The target, a flavin reductase like domain-containing protein from Euryarchaeota: MRFYQLHPQVVVLIGTATEEKENFMPAAWASPLSFKPPLFGVAISPKRYTYNAILASEEFTVNYCTLEMADIVARTGEVSGRVVNKKEKFNIKTRRGEVVKAPVVEGCYAHLECKLKDYFEVGDHFLFVGEVLKFSHDLKDLKPLIYLWEDTYTTISDVRILKPREK

The starting design, an 82-residue helical minibinder: GKEEFKEAFRSLMKGFRNFAFSTDPETQEIADEKLNELDVAFFGRFQKNPDLSPEEKEKILKEIIKKIKELIKLMIKALKKK

Here is the predicted structure of the unmutated complex.
């Protein structure tokens, strides 16, 4: 087992649109980076269709997946958007973003709409840094999709609610 | 300056990418590969290495220019197909 295979990670779908089509790429190497300005980062290989789609449009969405979406996530990760229209092939229900042209995936528990701020080479990936223009969520009955390893997924179980620290 | 040069490169690559998405799938695949190599050459070799001699910088820039010329030829060929 390699060091990058060990960690449970939340899975998102990165949504992009070019004039030709919408595309979705699963990503686990993604995180908030900054409060002010509000920034979100995702590591993307130059070998991925999404790499070029983000650089062409300079917009993307981040769609926080539920456990029920594990099959869609796995299937979208097996094929390239270069050769497949993933929305059509996997019957992914989408709506247009409120402030970006990139699509938002219905059924997710949260969405970010991002404008590309910058991107940086980090080893064999580029870190794409998006400014978060819109955030929406519905956390009722939350079952986030969590990637473990080798097509194995889980979600949360026990929840502990602690007293808030000083506000 | 250095930031202005980076923004000019990004803008140029964006233009090529938008055009490539309007071409046939075979042309787009070739263009995407060349564009991604340019990103690696620019960010990985040219911009990140402070120890480059003037001769080394010139050599890398010539490689970048050659790849851009190849992209232009590919785009002209794609326009003639339309």

The binder's first helix lies along a target helix bearing Y49, N52, A53, L55 and A56, and reaches E58 and the strand beginning at L116. Its second helix runs past target R82, P46, Y51, Y119, E121 and F126. All structures and outcomes here are computed, not measured. Each mutant is built from and compared with the reference, the best design so far.

Binder R10 pairs with target E58 and bonds to the backbone of L116 and K117, while F21 covers target T18 and the helix. Binder E29 meets target R82, and F43 meets target Y119 and F126. Would R10N+F21I+E29Q+F43Q likely compromise the binder's hold?

Prediction: Yes, probably severely. The mutant cannot be placed reliably on the target. Losing an arginine and two rings may remove too much support, though no single replacement can be blamed.

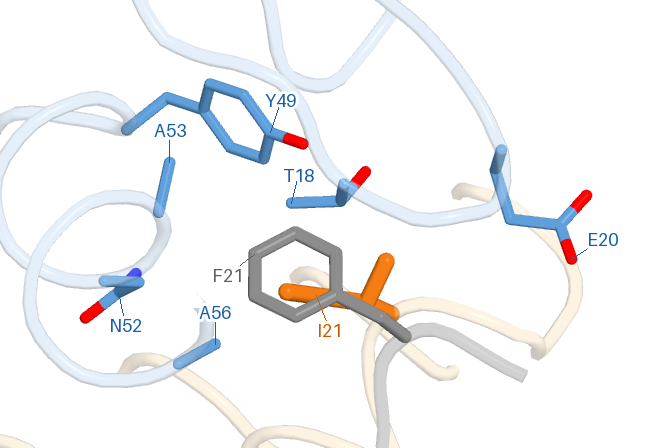
F21I near target T18, Y49 and N52, with the old side chain gray, the new one orange and target residues blue. Each close-up shows one of several predicted models, with close polar atoms joined by dashes; the text follows the consensus of the predictions, so the two can differ.

Binder K14 pairs with target E58, R17 and F21 lie against the target helix, and K48 bonds to the backbone of target E121. Would you expect K14N+R17Y+F21H+K48Y to help the binder engage?

Prediction: No, it should greatly hinder engagement. No dependable arrangement emerges, so contacts cannot tell us which replacement matters.

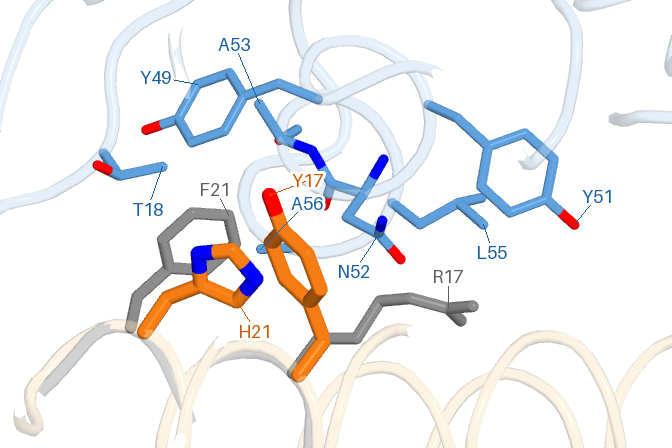
R17Y+F21H, laid onto the earlier design's pose, near target Y49, N52 and L55.

Binder K14 forms a salt bridge with target E58, and D39 a hydrogen bond with target Y51. Binder V40 grazes target E121 and F126, while F43 rests against target Y119 and F126. Is K14S+D39S+V40I+F43W an upgrade for binding?

Prediction: No, it is a large computed downgrade, and the binder's position becomes uncertain. The serines may be too short to reach, or the bulkier residues may crowd the site.

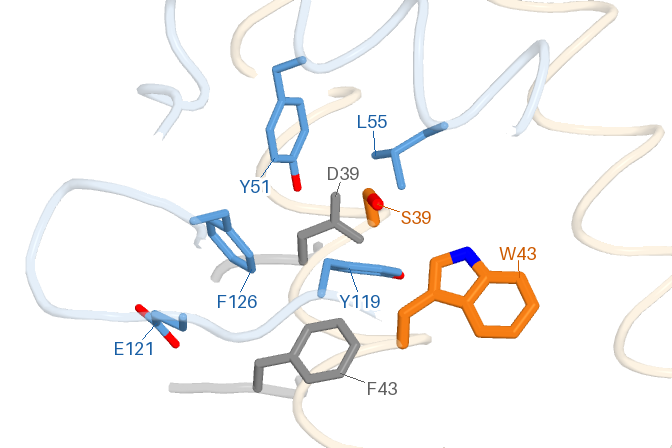
D39S+F43W beside target Y51, Y119 and F126.

Binder N18 touches target A56 and hydrogen-bonds to its backbone. What does N18K do to complex formation?

Prediction: Complex formation is expected to be disfavoured. Lysine still touches A56 but loses the bond. Binder R10 also shifts its polar contacts from target E58, L116 and K117 to D118 and Y119. Either change could account for the cost.

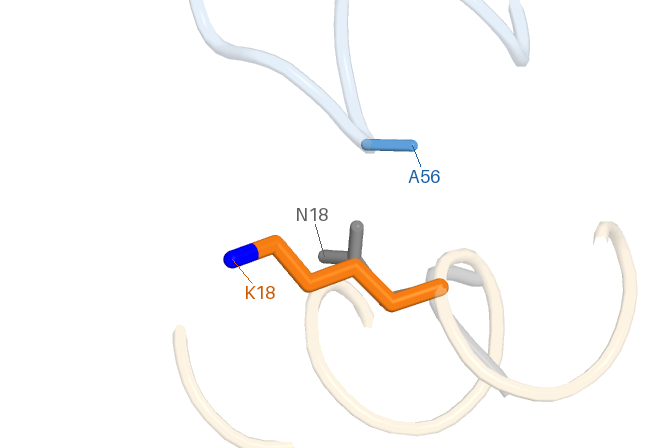
N18K beside target A56.

Binder R17 hydrogen-bonds to target N52, and E29 touches target R82. Binder V40 brushes target E121 and F126, and the backbone of G44 bonds to that same glutamate. Does R17K+E29D+V40Q+G44R improve binding, or is it a liability?

Prediction: It is modelled as a serious liability. With no trustworthy placement of the binder, the cause remains open.

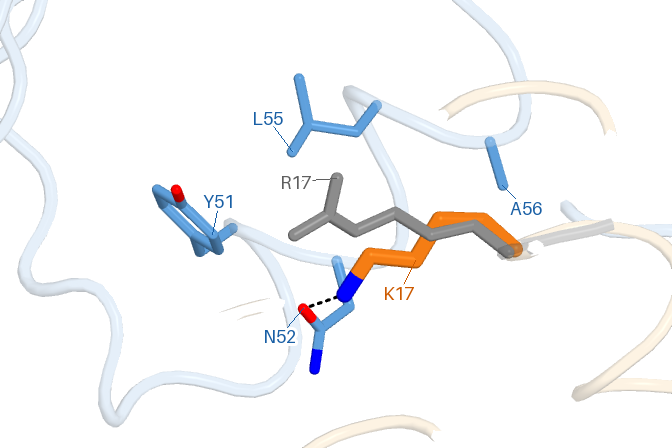
R17K near target N52, L55 and A56.

Binder N18 bonds to target A56, and F21 covers the neighbouring patch. Binder D32 touches target N52 and pairs with R82, while F43 meets target Y119 and F126. Would N18K+F21M+D32L+F43H likely compromise the hold?

Prediction: Unlikely; the hold would probably tighten, and this mutant becomes the reference. M21 fits against target T18, Y49, N52 and A53, L32 keeps target N52 without the salt bridge, and H43 hydrogen-bonds to target Y119. K18 simply touches target A56. Since N18K alone was unfavourable, the gain probably comes from among the other three.

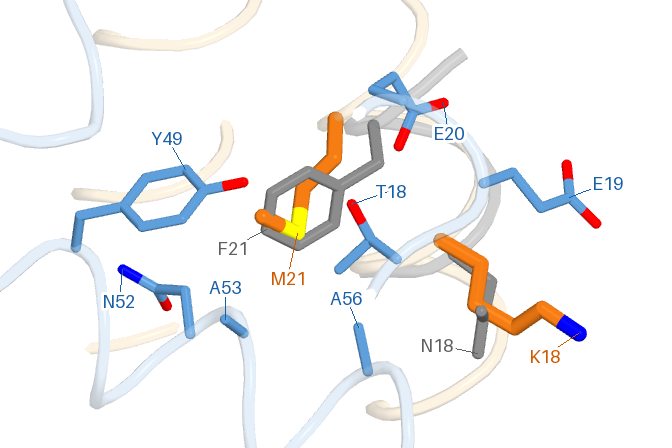
F21M+N18K near target T18, Y49, N52 and A56.

Binder L32 touches only target N52. Would you expect L32F to help engagement?

Prediction: Yes, it should help, and F32 is carried forward. The ring reaches both N52 and R82 of the target, while binder M21 shifts from target T18 to A56. A flat aromatic face plausibly suits the planar amide and guanidinium groups better than branched leucine does.

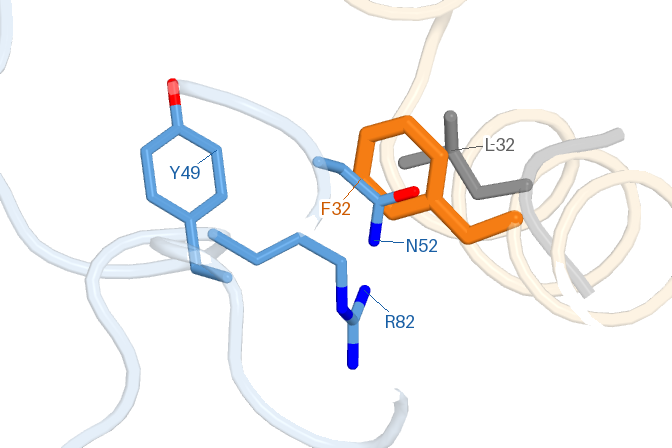
L32F among target Y49, N52 and R82.

Binder Q28 leans on target R82, and D39 now hydrogen-bonds to target Y51 and Y119. Is Q28Y+D39A an upgrade over the reference?

Prediction: No, it is a steep downgrade in predicted binding, without a credible docked arrangement. Alanine's side chain cannot accept bonds from tyrosine hydroxyls, a plausible cause, but the bulky Y28 may also contribute.

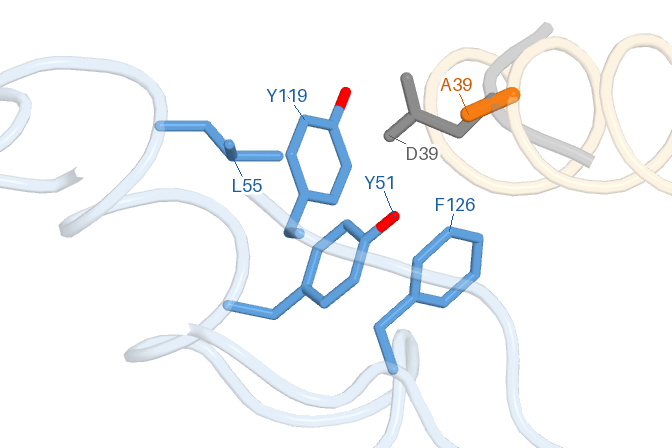
D39A, laid onto the earlier design's pose, near target Y51 and Y119.

Binder S22 skims target E20, and F32 meets target N52 and R82. Binder V40 and H43 touch target F126, with H43 also bonding to target Y119. How does S22N+F32Q+V40S+H43I affect complex formation?

Prediction: It should be disfavoured. Q32 loses target R82, and I43 keeps its aromatic neighbours but no hydrogen bond. N22 stays peripheral. A new bond from S40 to target E121 apparently fails to compensate.

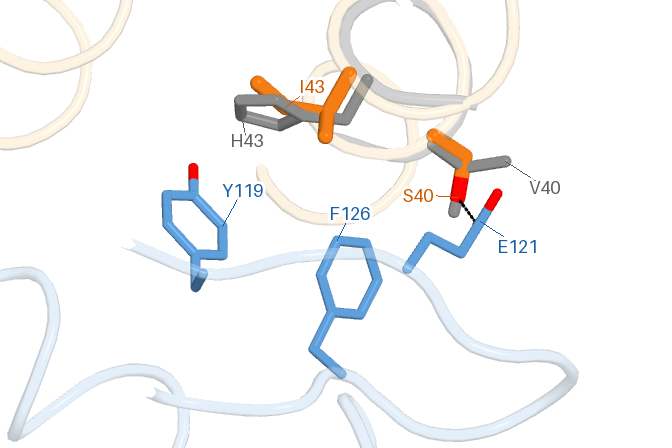
H43I+V40S near target Y119, E121 and F126.

Binder R17 bonds to target N52 and lies across L55 and A56, while F32 contacts target N52 and R82. Does R17S+F32H improve binding, or is it a liability?

Prediction: It is expected to be a major liability. H32 keeps both neighbours and adds a bond to target R82, but S17 loses target N52, and binder N36 loses its bond to target P46. Shortening the arginine is a reasonable suspect, though it is not isolated here.

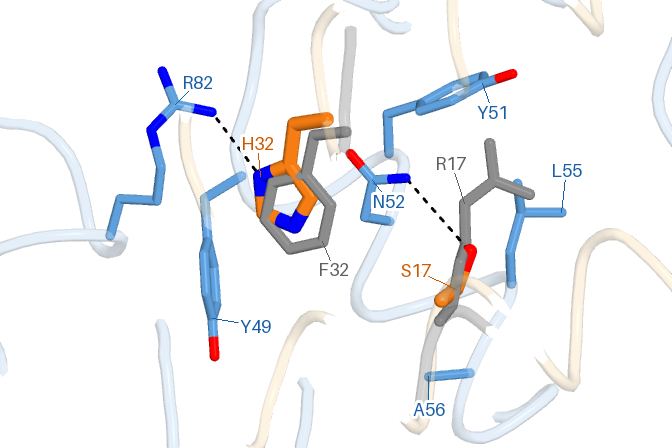
R17S+F32H near target N52, L55, A56 and R82.

Binder S22 hardly reaches target E20, while N36 touches target P46 and Y51 and bonds to the proline's backbone. Would S22K+N36T likely compromise the hold?

Prediction: Unlikely; it would probably tighten, and both replacements join the reference. K22 forms a salt bridge with target E19, while T36 keeps only nonbonded contact with target P46. The new charge pair is an appealing explanation, but the two effects cannot be separated.

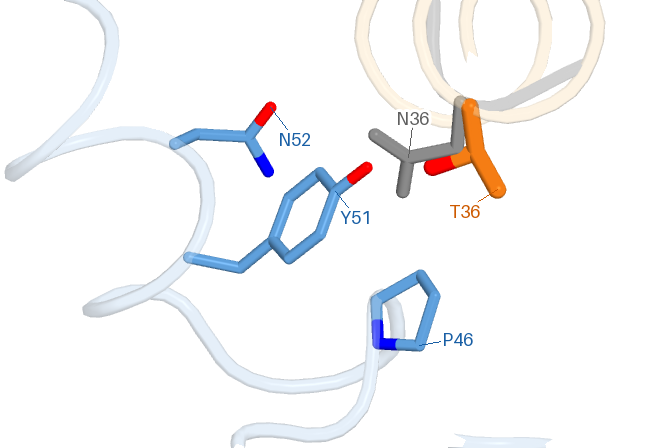
N36T near target P46, Y51 and N52.

Binder R17 still spans target N52, L55 and A56, hydrogen-bonding to the asparagine. Would you expect R17W to help engagement?

Prediction: No, it should hinder engagement badly. Tryptophan touches the same residues without that bond. Although binder T36 gains a bond to target N52, binder P25, Q28 and E29 all lose target R82. The wide ring may alter how the second helix sits.

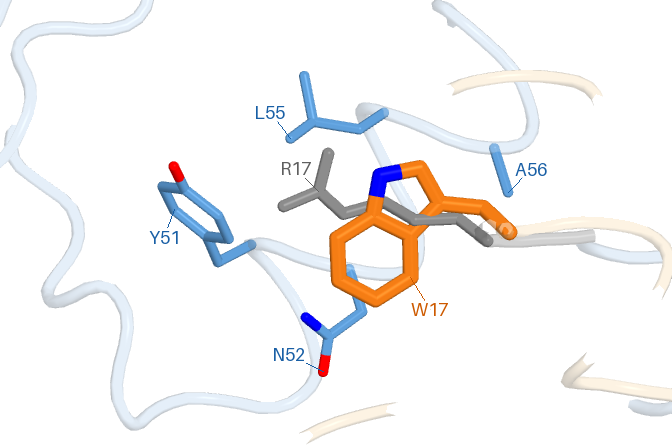
R17W against target N52, L55 and A56.

Binder E29 now forms a salt bridge with target R82, and K77, on the binder's third helix, has no lasting target contact. Is E29D+K77E an upgrade for binding?

Prediction: No, it is computed to be a sideways move, and the reference stays. D29 keeps the bridge and E77 remains out of contact. Binder P25, Q28 and F32 lose target R82 at no evident cost, so those contacts alone do not explain outcomes.

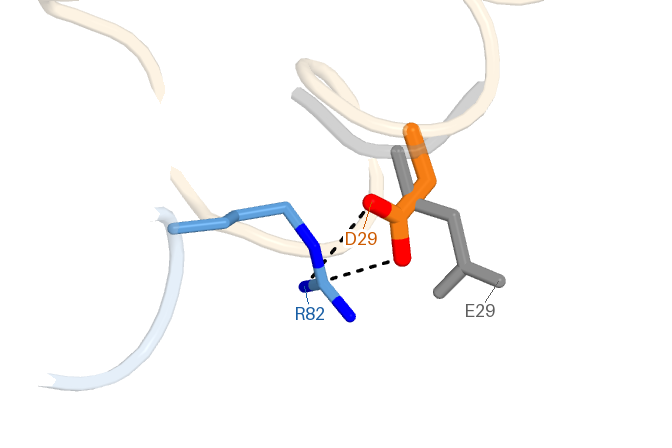
E29D beside target R82.

Binder R10 pairs with target E58 and bonds to the backbone of L116 and K117. What does R10F do to complex formation?

Prediction: Complex formation is likely disfavoured. F10 settles against target Y119, and binder H43 regains target F126, but the salt bridge and backbone bonds vanish. This strand edge seems to prefer a charged hydrogen-bond donor.

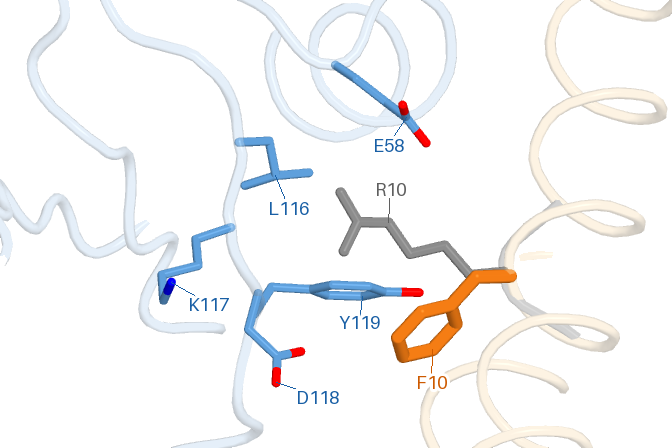
R10F near target E58, L116, K117 and Y119.

In the reference, binder R10 retains that polar network, while I68 in the third helix has no persistent target contact. Does R10F+I68A improve binding, or is it a liability?

Prediction: It is a severe predicted liability. F10 touches target E58, L116 and Y119, and A68 stays off the interface. The drop exceeds that of R10F alone, suggesting that I68 supports the binder's own fold.

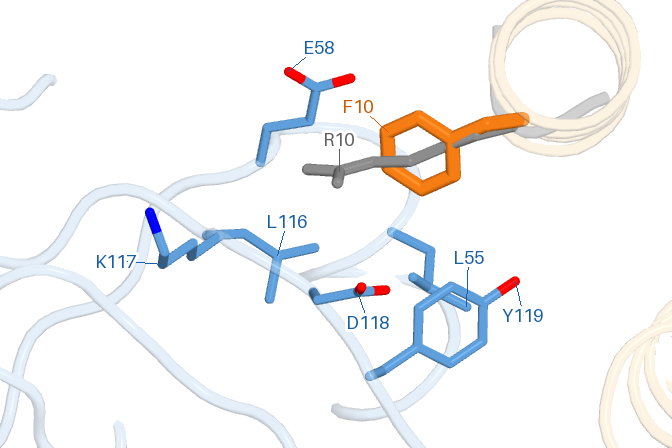
R10F near target E58, L116 and Y119.

Binder E29 pairs with target R82. Would E29D alone likely compromise the hold?

Prediction: Unlikely; the hold probably stays about the same, and E29 is retained. Aspartate preserves the salt bridge, although the backbone of binder P25 loses its bond to R82. Either acid appears to serve.

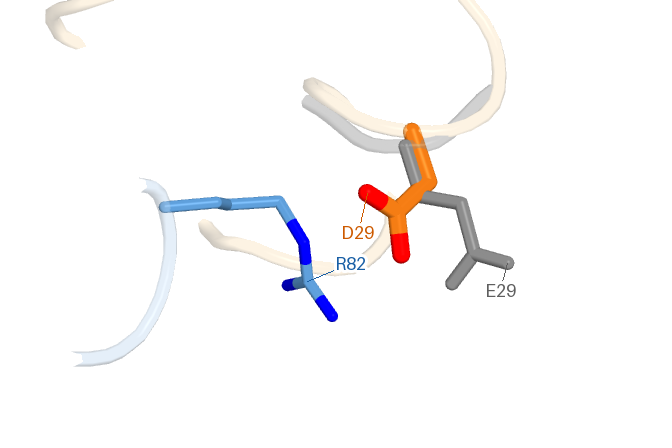
E29D next to target R82.

Binder F32 lies against target N52 and R82. Would you expect F32L to help engagement?

Prediction: No, it should hinder engagement. Leucine keeps only N52, and binder P25, Q28 and E29 also let go of R82. This agrees with the earlier gain from L32F and suggests that the ring helps position the target's arginine.

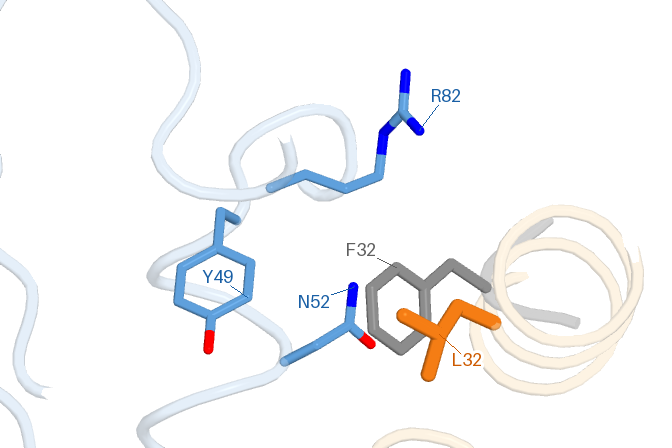
F32L among target Y49, N52 and R82.

The best design carries N18K+F21M+S22K+D32F+N36T+F43H and is predicted to bind far better than the start, with a confidently modelled interface: GKEEFKEAFRSLMKGFRKFAMKTDPETQEIAFEKLTELDVAFHGRFQKNPDLSPEEKEKILKEIIKKIKELIKLMIKALKKK

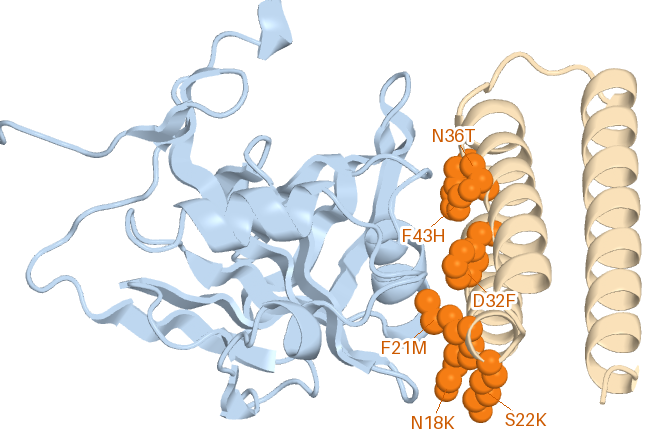
The final complex, with the target pale blue, the binder pale orange and side chains that differ from the start as orange spheres.

What does this target want? On the binder's first helix, the predictions favour arginine at 10, for target E58 and the L116 and K117 backbone, and at 17, for target N52, L55 and A56. Binder K6 and K14 keep salt bridges to target D118 and E58. Methionine at 21 fills the patch by target Y49 and A53, and lysine at 22 reaches target E19, though both arrived with other replacements.

On the second helix, the clearest preference is phenylalanine at 32, against target N52 and R82, with either acid at 29. Less directly, the predictions favour aspartate at 39 and histidine at 43 as partners for the target's tyrosines, with compact T36 and V40 against target P46 and F126.

They argue against trading the arginines for aromatic rings, returning to leucine at 32, or trimming binder I68. Nor is every residue of the best design a predicted asset: K18 is carried along, yet on its own it set the starting design back.